# Side-chain changes in a nanobody against a Xanthomonadaceae monooxygenase

The site on this antibiotic biosynthesis monooxygenase from Xanthomonadaceae posed a mixed chemical problem. Its helices and strands presented nonpolar side chains among charged groups and polar backbone, so a binder had to cover greasy surface while compensating any polar atoms it removed from water. All structures and binding outcomes described here were predicted computationally, not measured.

Target sequence: MYGLIGSFKAAAEQREALLAILLENVSGMPGCLAYVVAEDPDDPDGIWITEVWDSADSHKASLAIPTVKDAIARAMPLIAGFGQRTETRPVGGLGLQAGA

Starting nanobody: EVQLLESGGGEVQPGGSLRLSCAASGFTFSDYYMSWYRQAPGKQREWVSTIHVGGNTYYAESVKGRFTISRDNAKNTLYLQMSSLRAEDTAVYYCAKLDDDSAGSWFDIDELFYWGQGTLVTVKP

Structure prediction before any mutation:
């Protein structure tokens, strides 16, 4: 399994709009086992995303999906900057699903 | 070929000022938002500031009120005016341009952006 935990800061007053884009079309990502989008409770512009994939290849393939590429392009103007990024090797957990 | 060349770094006393420049080539500069990042020894690269195509500016909380990002589209140059510098501002400063053809993740900034080689800013005690 391949995991990513990352954060970024929305442009001022754009967090709600950015969250809406990040939550579009979360179905139909083959190999995605978990995709969690969260607000940072200590930063009104902060967002955290936790992802789990069955493989790094499945994650890379998702970035070529036209709807994912379009969402990235629309989201980028709403992002002020990228924060932490951590790659993990998930070993299991509750709520993980086989990719659809 | 996209090229980004940072300059203007150096040593400065606490409370001092520096102006960083980033000379850009190989793309239509005015079509892209541009950002500054910095990396202190042993730390991850940290976002500092962004200027959008329409001129809106954004700052990390740690630099807000002290740093000013600007651009000159006629000269293809990005600037960072730094004032009231502190020891914690010591880092290598990088300018960044989005790579439209990147297949990287949302959080793989090394693949999402083209980077310059950086310019060192040292704030002496």
């Amino acid at each position: 399994m391949y995991g990513l935990i990352g954060s970024f800061k929305a442009a001022a007053e754009q967090r709600e709009a950015l969250l809406a884009i990040l939550l579009e079309n979360v179905s139909g990502m083959p190999g995605c086992l978990a995709y969690v989008v969260a607000e940072d409770p200590d930063d009104p512009d902060g967002i955290w995303i936790t992802e789990v994939w069955d493989s790094a290849d499945s994650h890379k393939a998702s970035l070529a999906i036209p709807t994912v590429k379009d969402a990235i392009a629309r989201a980028m103007p709403l992002i002020a900057g990228f924060g932490q990024r951590t790659e993990t090797r998930p070993v299991g957990g509750l709520g993980l699903q086989a990719g659809a | 070929e996209v090229q980004l060349l940072e300059s203007g770094g150096g040593e400065v006393q606490p409370g001092g000022s520096l102006r960083l420049s980033c000379a850009a080539s190989g793309f239509t500069f005015s079509d892209y938002y541009m950002s500054w990042y910095r990396q202190a020894p042993g730390k991850q690269r940290e976002w500092v500031s962004t200027i959008h195509v329409g001129g809106n500016t954004y700052y990390a909380e740690s630099v807000k009120g002290r740093f000013t990002i600007s651009r000159d589209n006629a000269k293809n140059t990005l600037y960072l005016q730094m004032s009231s510098l502190r020891a914690e501002d010591t880092a290598v400063y990088y300018c960044a341009k989005l790579d439209d053809d990147s297949a990287g993740s949302w959080f793989d900034i090394d693949e999402l952006f083209y980077w310059g080689q950086g310019t060192l800013v040292t704030v002496k005690p």

Numbering runs sequentially along each chain, without an antibody scheme. Each step changed the template, meaning the best nanobody up to that point.

## Step 1. Y33M and L98Y

With Y33M in CDR1 and L98Y in CDR3, the variant scored far above the starting design and became the template. Both positions still touched target Met76, but the larger Tyr98 also reached Ile72 and Ala73 on that helix. Binder His52 gained a hydrogen bond to the backbone of target Ile79. Wider helix coverage may have helped, although neither change was isolated.

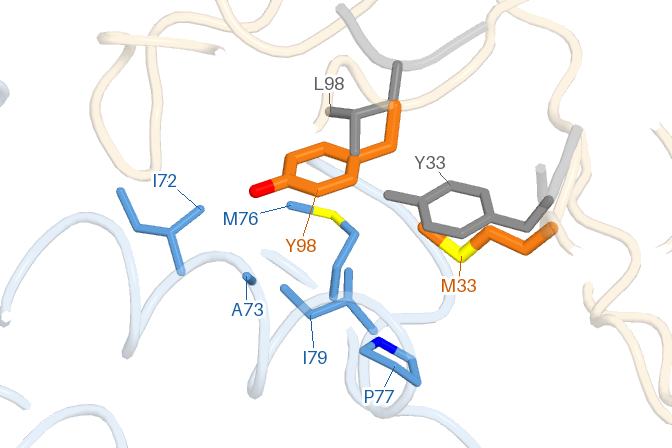
L98Y and Y33M near target Ile72, Ala73 and Met76, with old side chains gray, new ones orange and target residues blue. Throughout, dashed lines are the polar contacts of just the one model drawn; a bond that most other predictions lack is treated as absent in the text.

## Step 2. H52K and S102G

H52K in CDR2 and S102G in CDR3 came out behind in the prediction. Lysine kept histidine's hydrogen bonds to the target backbone at Pro77 and Ile79, and position 102 only grazed target Lys69 either way. The cost may have arisen elsewhere, as binder Tyr98 and Trp106 lost contact with target Ile72 and Ala71, respectively.

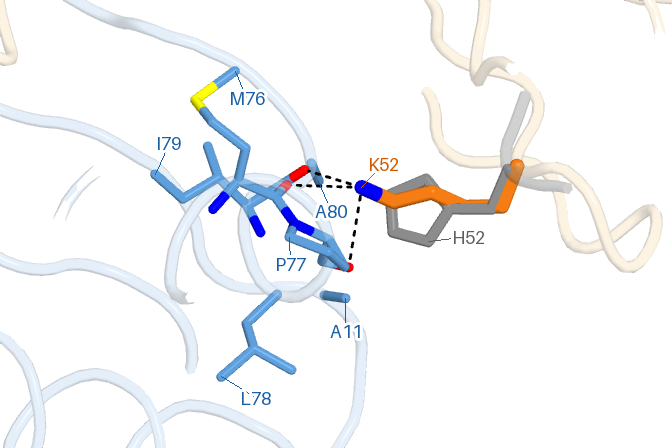
H52K beside target Pro77 and Ile79.

## Step 3. M33F

M33F scored below the template. Phenylalanine lay against target Met76 as methionine had, and binder Leu112 joined it, but the two helix contacts lost in step 2 disappeared again. The rigid ring may have shifted neighboring packing.

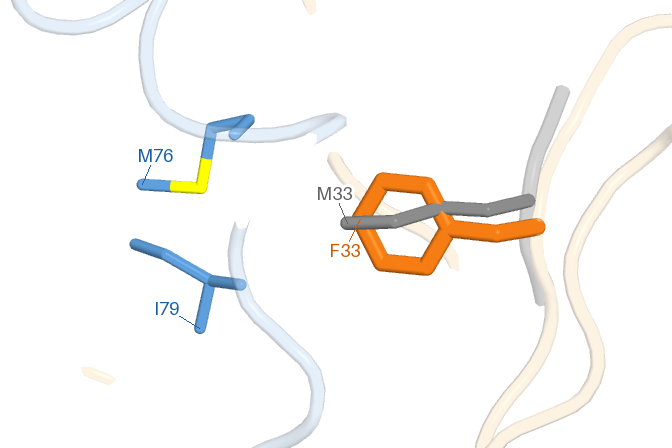
M33F beside target Met76 and Ile79.

## Step 4. H52R, A103D and W106L

Together, H52R, A103D and W106L came out ahead in the prediction and were carried forward. Arg52 traded histidine's backbone bonds for packing against target Ala11. Where Ala103 had only brushed target Leu63, Asp103 formed a salt bridge with target Lys69. Trp106 had contacted target Leu22, Ala71, Ile72 and Ala75, whereas Leu106 kept Ile72 and met the strand residues Phe8 and Phe82.

Binder Arg45 and Tyr58 also gained hydrogen bonds to target Arg85 and Ala12, respectively. Charge pairing and a better nonpolar fit were both plausible contributors.

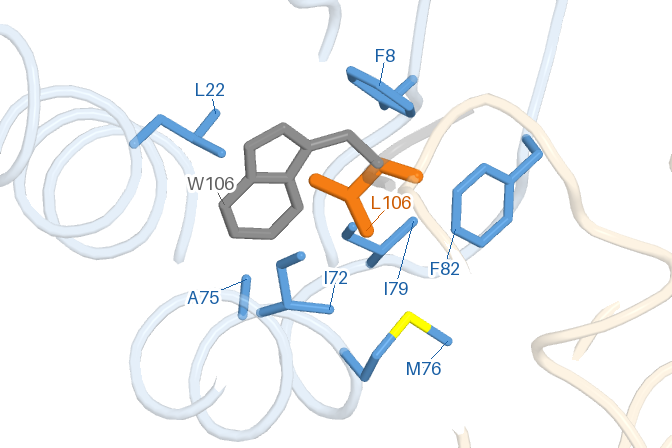
W106L among target Phe8, Leu22, Ile72 and Phe82.

## Step 5. T50V, L106S and F107Y

The combination of T50V, L106S and F107Y scored far below the template, with no reliable binding arrangement predicted. Valine lacked the hydroxyl of Thr50, which had bonded to the backbone of target Ala80. Serine removed leucine's nonpolar bulk, and tyrosine added a hydroxyl to a ring that had rested on the target's strands. Any of these could have been responsible.

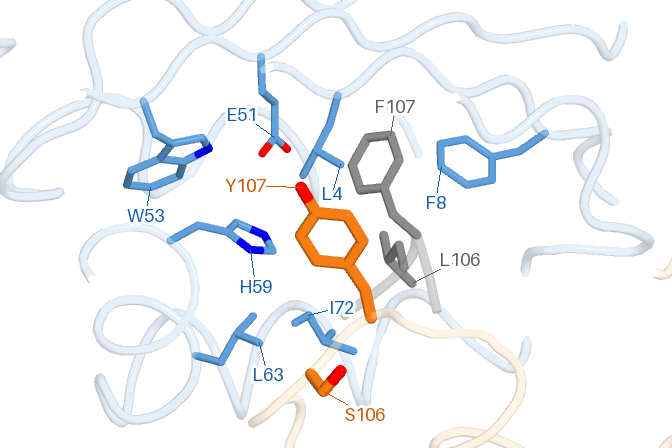
F107Y and L106S laid onto the template's pose, near target Leu4, Phe8, Glu51 and Ile72.

## Step 6. Y58I and F113M

Y58I with F113M scored about level with the template, which was retained. Ile58 kept target Ala80 but lost Ala11 and Ala12, while Met113 kept target Phe82 but lost Met76. Those contacts were either dispensable or offset by new packing from binder Tyr98 and Leu106.

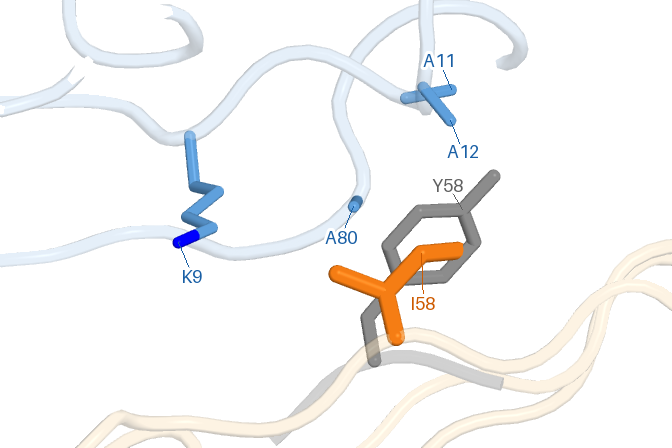
Y58I near target Ala11, Ala12 and Ala80.

## Step 7. R52N and L106W

The prediction placed R52N with L106W behind the template. Asn52 held no steady contact, and the restored tryptophan returned to the target's helices, leaving Phe8 and Phe82. The hydrogen bonds gained in step 4 also disappeared. This suggested that Arg52, Leu106 or both mattered even with Asp103 present.

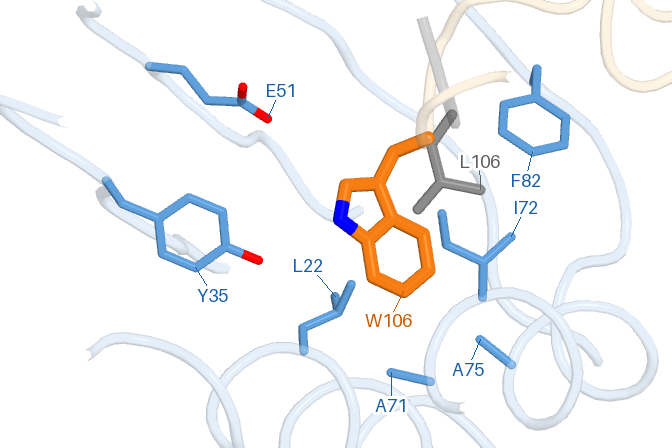
L106W among target Leu22, Ala71, Ile72 and Ala75.

## Step 8. S35F

S35F in CDR1 scored below the template. Like serine, the ring made only marginal contact near target Ala80. Binder Tyr37 and Gln44 lost hydrogen bonds to the target backbone at Phe82 and Arg85, suggesting that the added bulk disturbed the framework's fit along that strand.

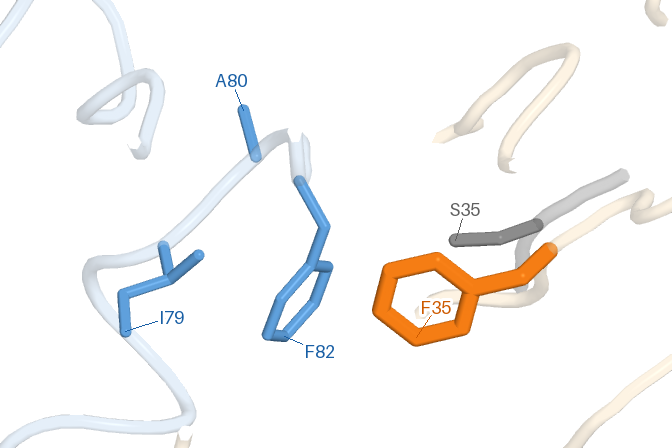
S35F near target Ile79, Ala80 and Phe82.

## Step 9. S35D and Y58Q

S35D and Y58Q left the prediction essentially unchanged and were not kept. Position 35 still only skimmed target Ala80. Gln58 reproduced tyrosine's contacts and added a hydrogen bond to the backbone of target Ala10, without net benefit to the pair.

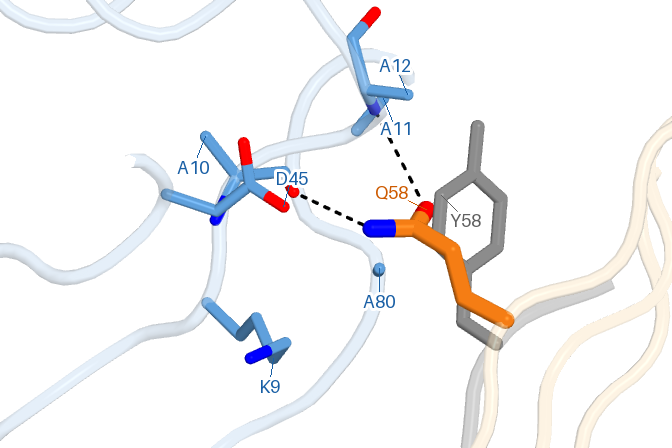
Y58Q beside target Ala10, Ala11, Ala12 and Ala80.

## Step 10. F107H

F107H scored on a par with the template and was not adopted. Phenylalanine had covered target Leu4, Ile5, Gly6, Ile49 and Glu51. Histidine kept Leu4 and Ile5 and hydrogen-bonded to Glu51, so a polar interaction may have compensated for reduced packing.

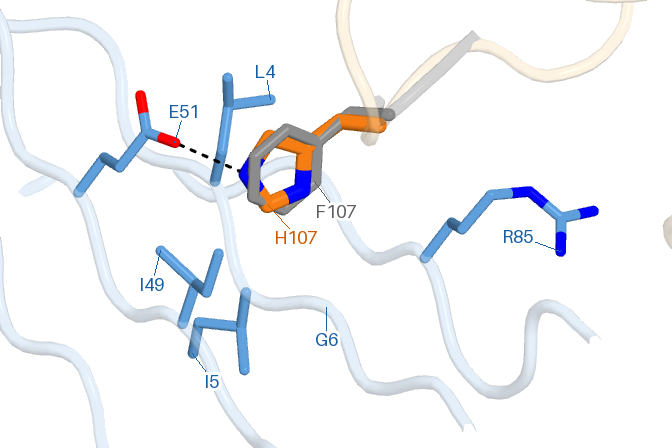
F107H near target Leu4, Ile5 and Glu51.

## Step 11. F113W

F113W fell far behind in the prediction. Phe113 had rested against target Met76 and Phe82, but the variant could not be placed with confidence. The larger indole probably did not fit there.

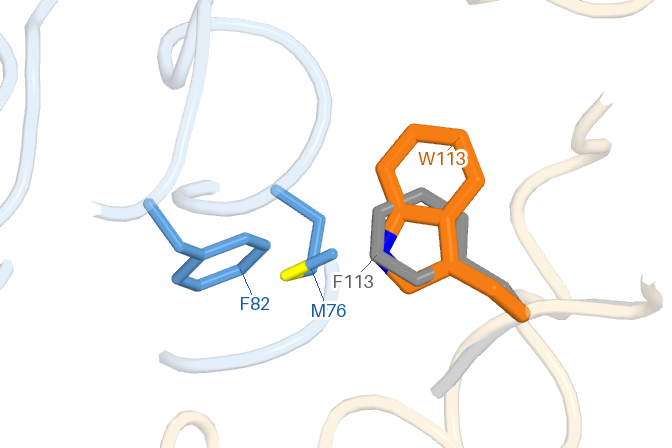
F113W with target Met76 and Phe82.

## Step 12. Y58V

Y58V roughly tied with the template, which stayed in place. Valine touched target Lys9 and Ala80 while giving up Ala11 and Ala12, including the backbone hydrogen bond. Tyrosine's hold on that target loop therefore appeared nonessential.

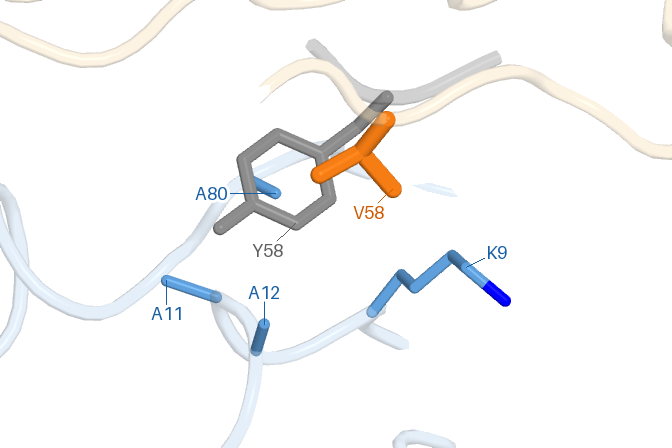
Y58V near target Lys9, Ala11, Ala12 and Ala80.

## Step 13. R52V and L112I

A variant carrying R52V and L112I scored far below the template. Val52 had no stable partner, and Ile112 retained target Phe82 but lost Met76. Binder Phe107 also left target Leu4 and Ile5. Shortening residue 52 or moving the branch point of residue 112 may have unsettled the wider interface.

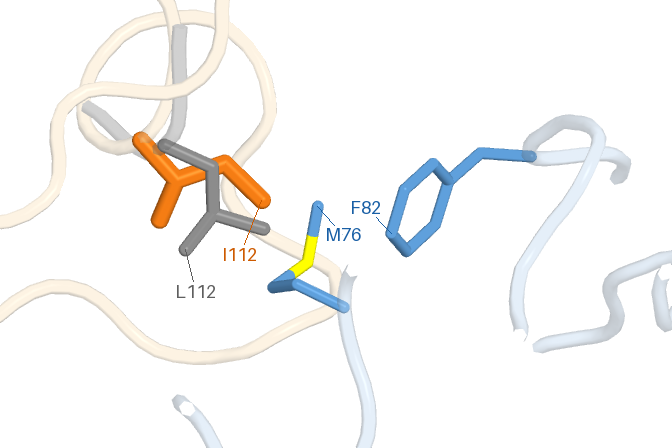
L112I beside target Met76 and Phe82.

## Step 14. D103I and F107M

D103I and F107M came out far behind in the prediction. Isoleucine abolished the salt bridge to target Lys69, whereas methionine preserved the strand contacts of Phe107 except target Glu51. The lost charge pair was the likelier cause, though it was not tested alone.

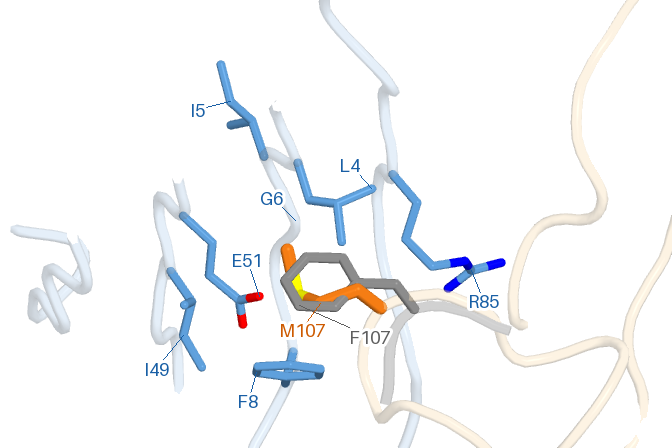
F107M near target Leu4, Ile5, Gly6 and Ile49.

## Step 15. Y58W and S105H

Y58W paired with S105H scored below the template. Ser105 had touched only target Leu63; histidine added packing against target His59 and Ile72, with hydrogen bonds to Ser62 and the His59 backbone. However, Trp58 lost the bond to target Ala12, and binder Met33, Arg45 and Arg52 lost contacts too. Local gains seemed to be outweighed by a poorer fit elsewhere.

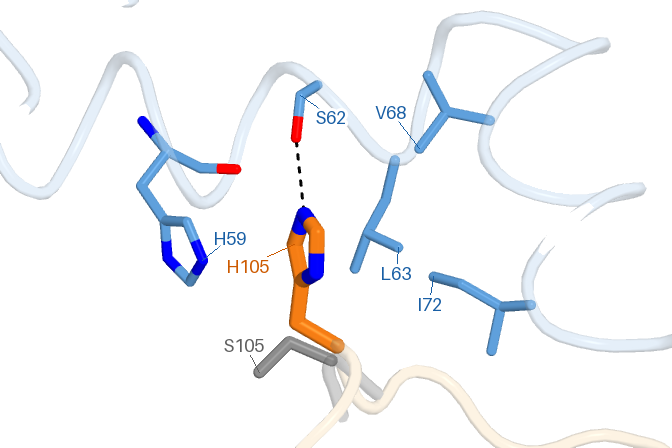
S105H among target His59, Ser62, Leu63 and Ile72.

## Step 16. M33Y

M33Y, a return to the starting residue, scored above the template and replaced it. Methionine had by then touched only target Pro77, whereas tyrosine covered Met76 and Pro77 and hydrogen-bonded to the Met76 backbone. This hinted that L98Y had driven the gain in step 1, although the surrounding residues had since changed.

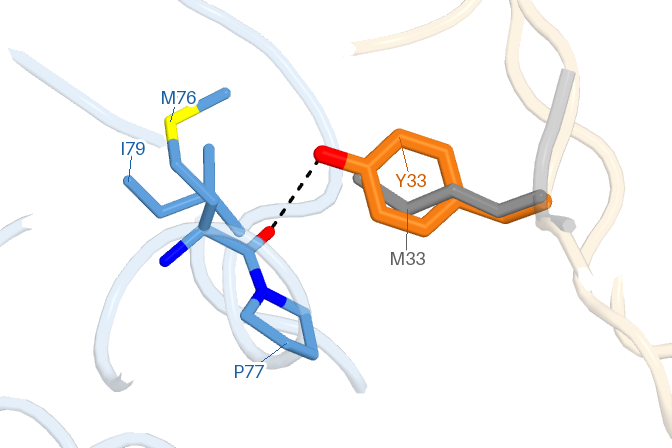
M33Y beside target Met76 and Pro77.

## Step 17. Y33F

Y33F came out behind the new template in the prediction. The ring still lay against target Met76 and Pro77, but its backbone hydrogen bond was gone, as was that from binder Tyr37 to target Phe82. Tyrosine's advantage thus appeared to rest on its hydroxyl.

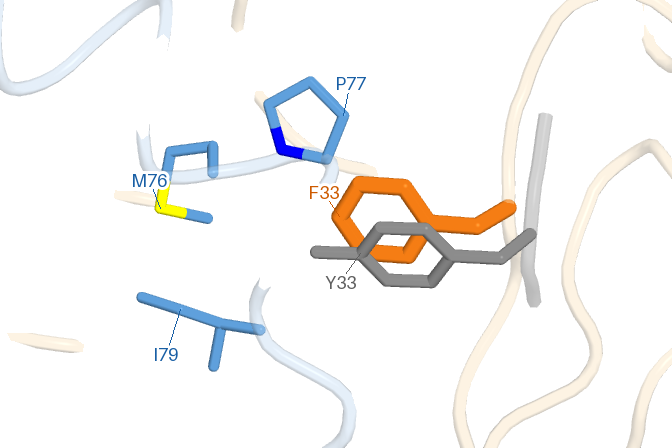
Y33F beside target Met76 and Pro77.

## The resulting design

The step 16 variant was best overall and scored far above the start, with a confidently predicted interface. Its net changes were H52R, L98Y, A103D and W106L.

Final sequence: EVQLLESGGGEVQPGGSLRLSCAASGFTFSDYYMSWYRQAPGKQREWVSTIRVGGNTYYAESVKGRFTISRDNAKNTLYLQMSSLRAEDTAVYYCAKYDDDSDGSLFDIDELFYWGQGTLVTVKP

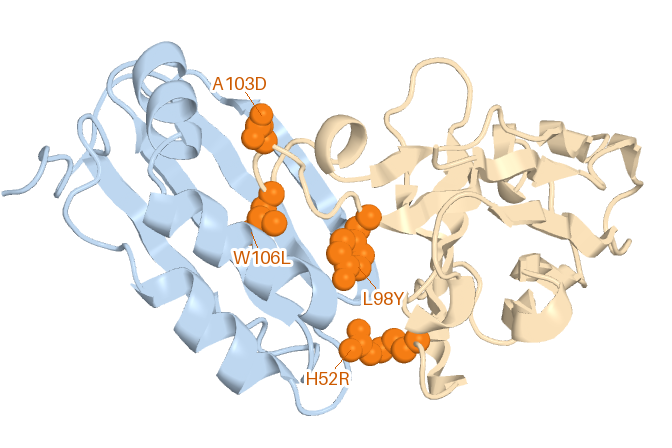
The final complex, with the target pale blue, the binder pale orange and side chains that differ from the start as orange spheres.

## What the target wanted from a binder

The predictions favored closely sized nonpolar packing around target Met76 and Phe82, supplied by binder Tyr98, Leu106, Leu112 and Phe113. Around it, binder Tyr33, Tyr37, Gln44, Trp47, Thr50 and Arg52 hydrogen-bonded to the target backbone, with the clearest evidence for the Tyr33 hydroxyl. An acid at 103 facing target Lys69, arginine at 52 and leucine at 106 were also favored, though only tested in combinations. Position 107 accepted phenylalanine or histidine, and 58 tolerated valine, isoleucine or glutamine.

The predictions argued against phenylalanine at 33 or 35 and, most strongly, tryptophan at 113. Combinations that shortened residue 52, removed the acid at 103 or replaced Leu106 were also disfavored, and extra contacts did not pay when existing ones were lost across the interface.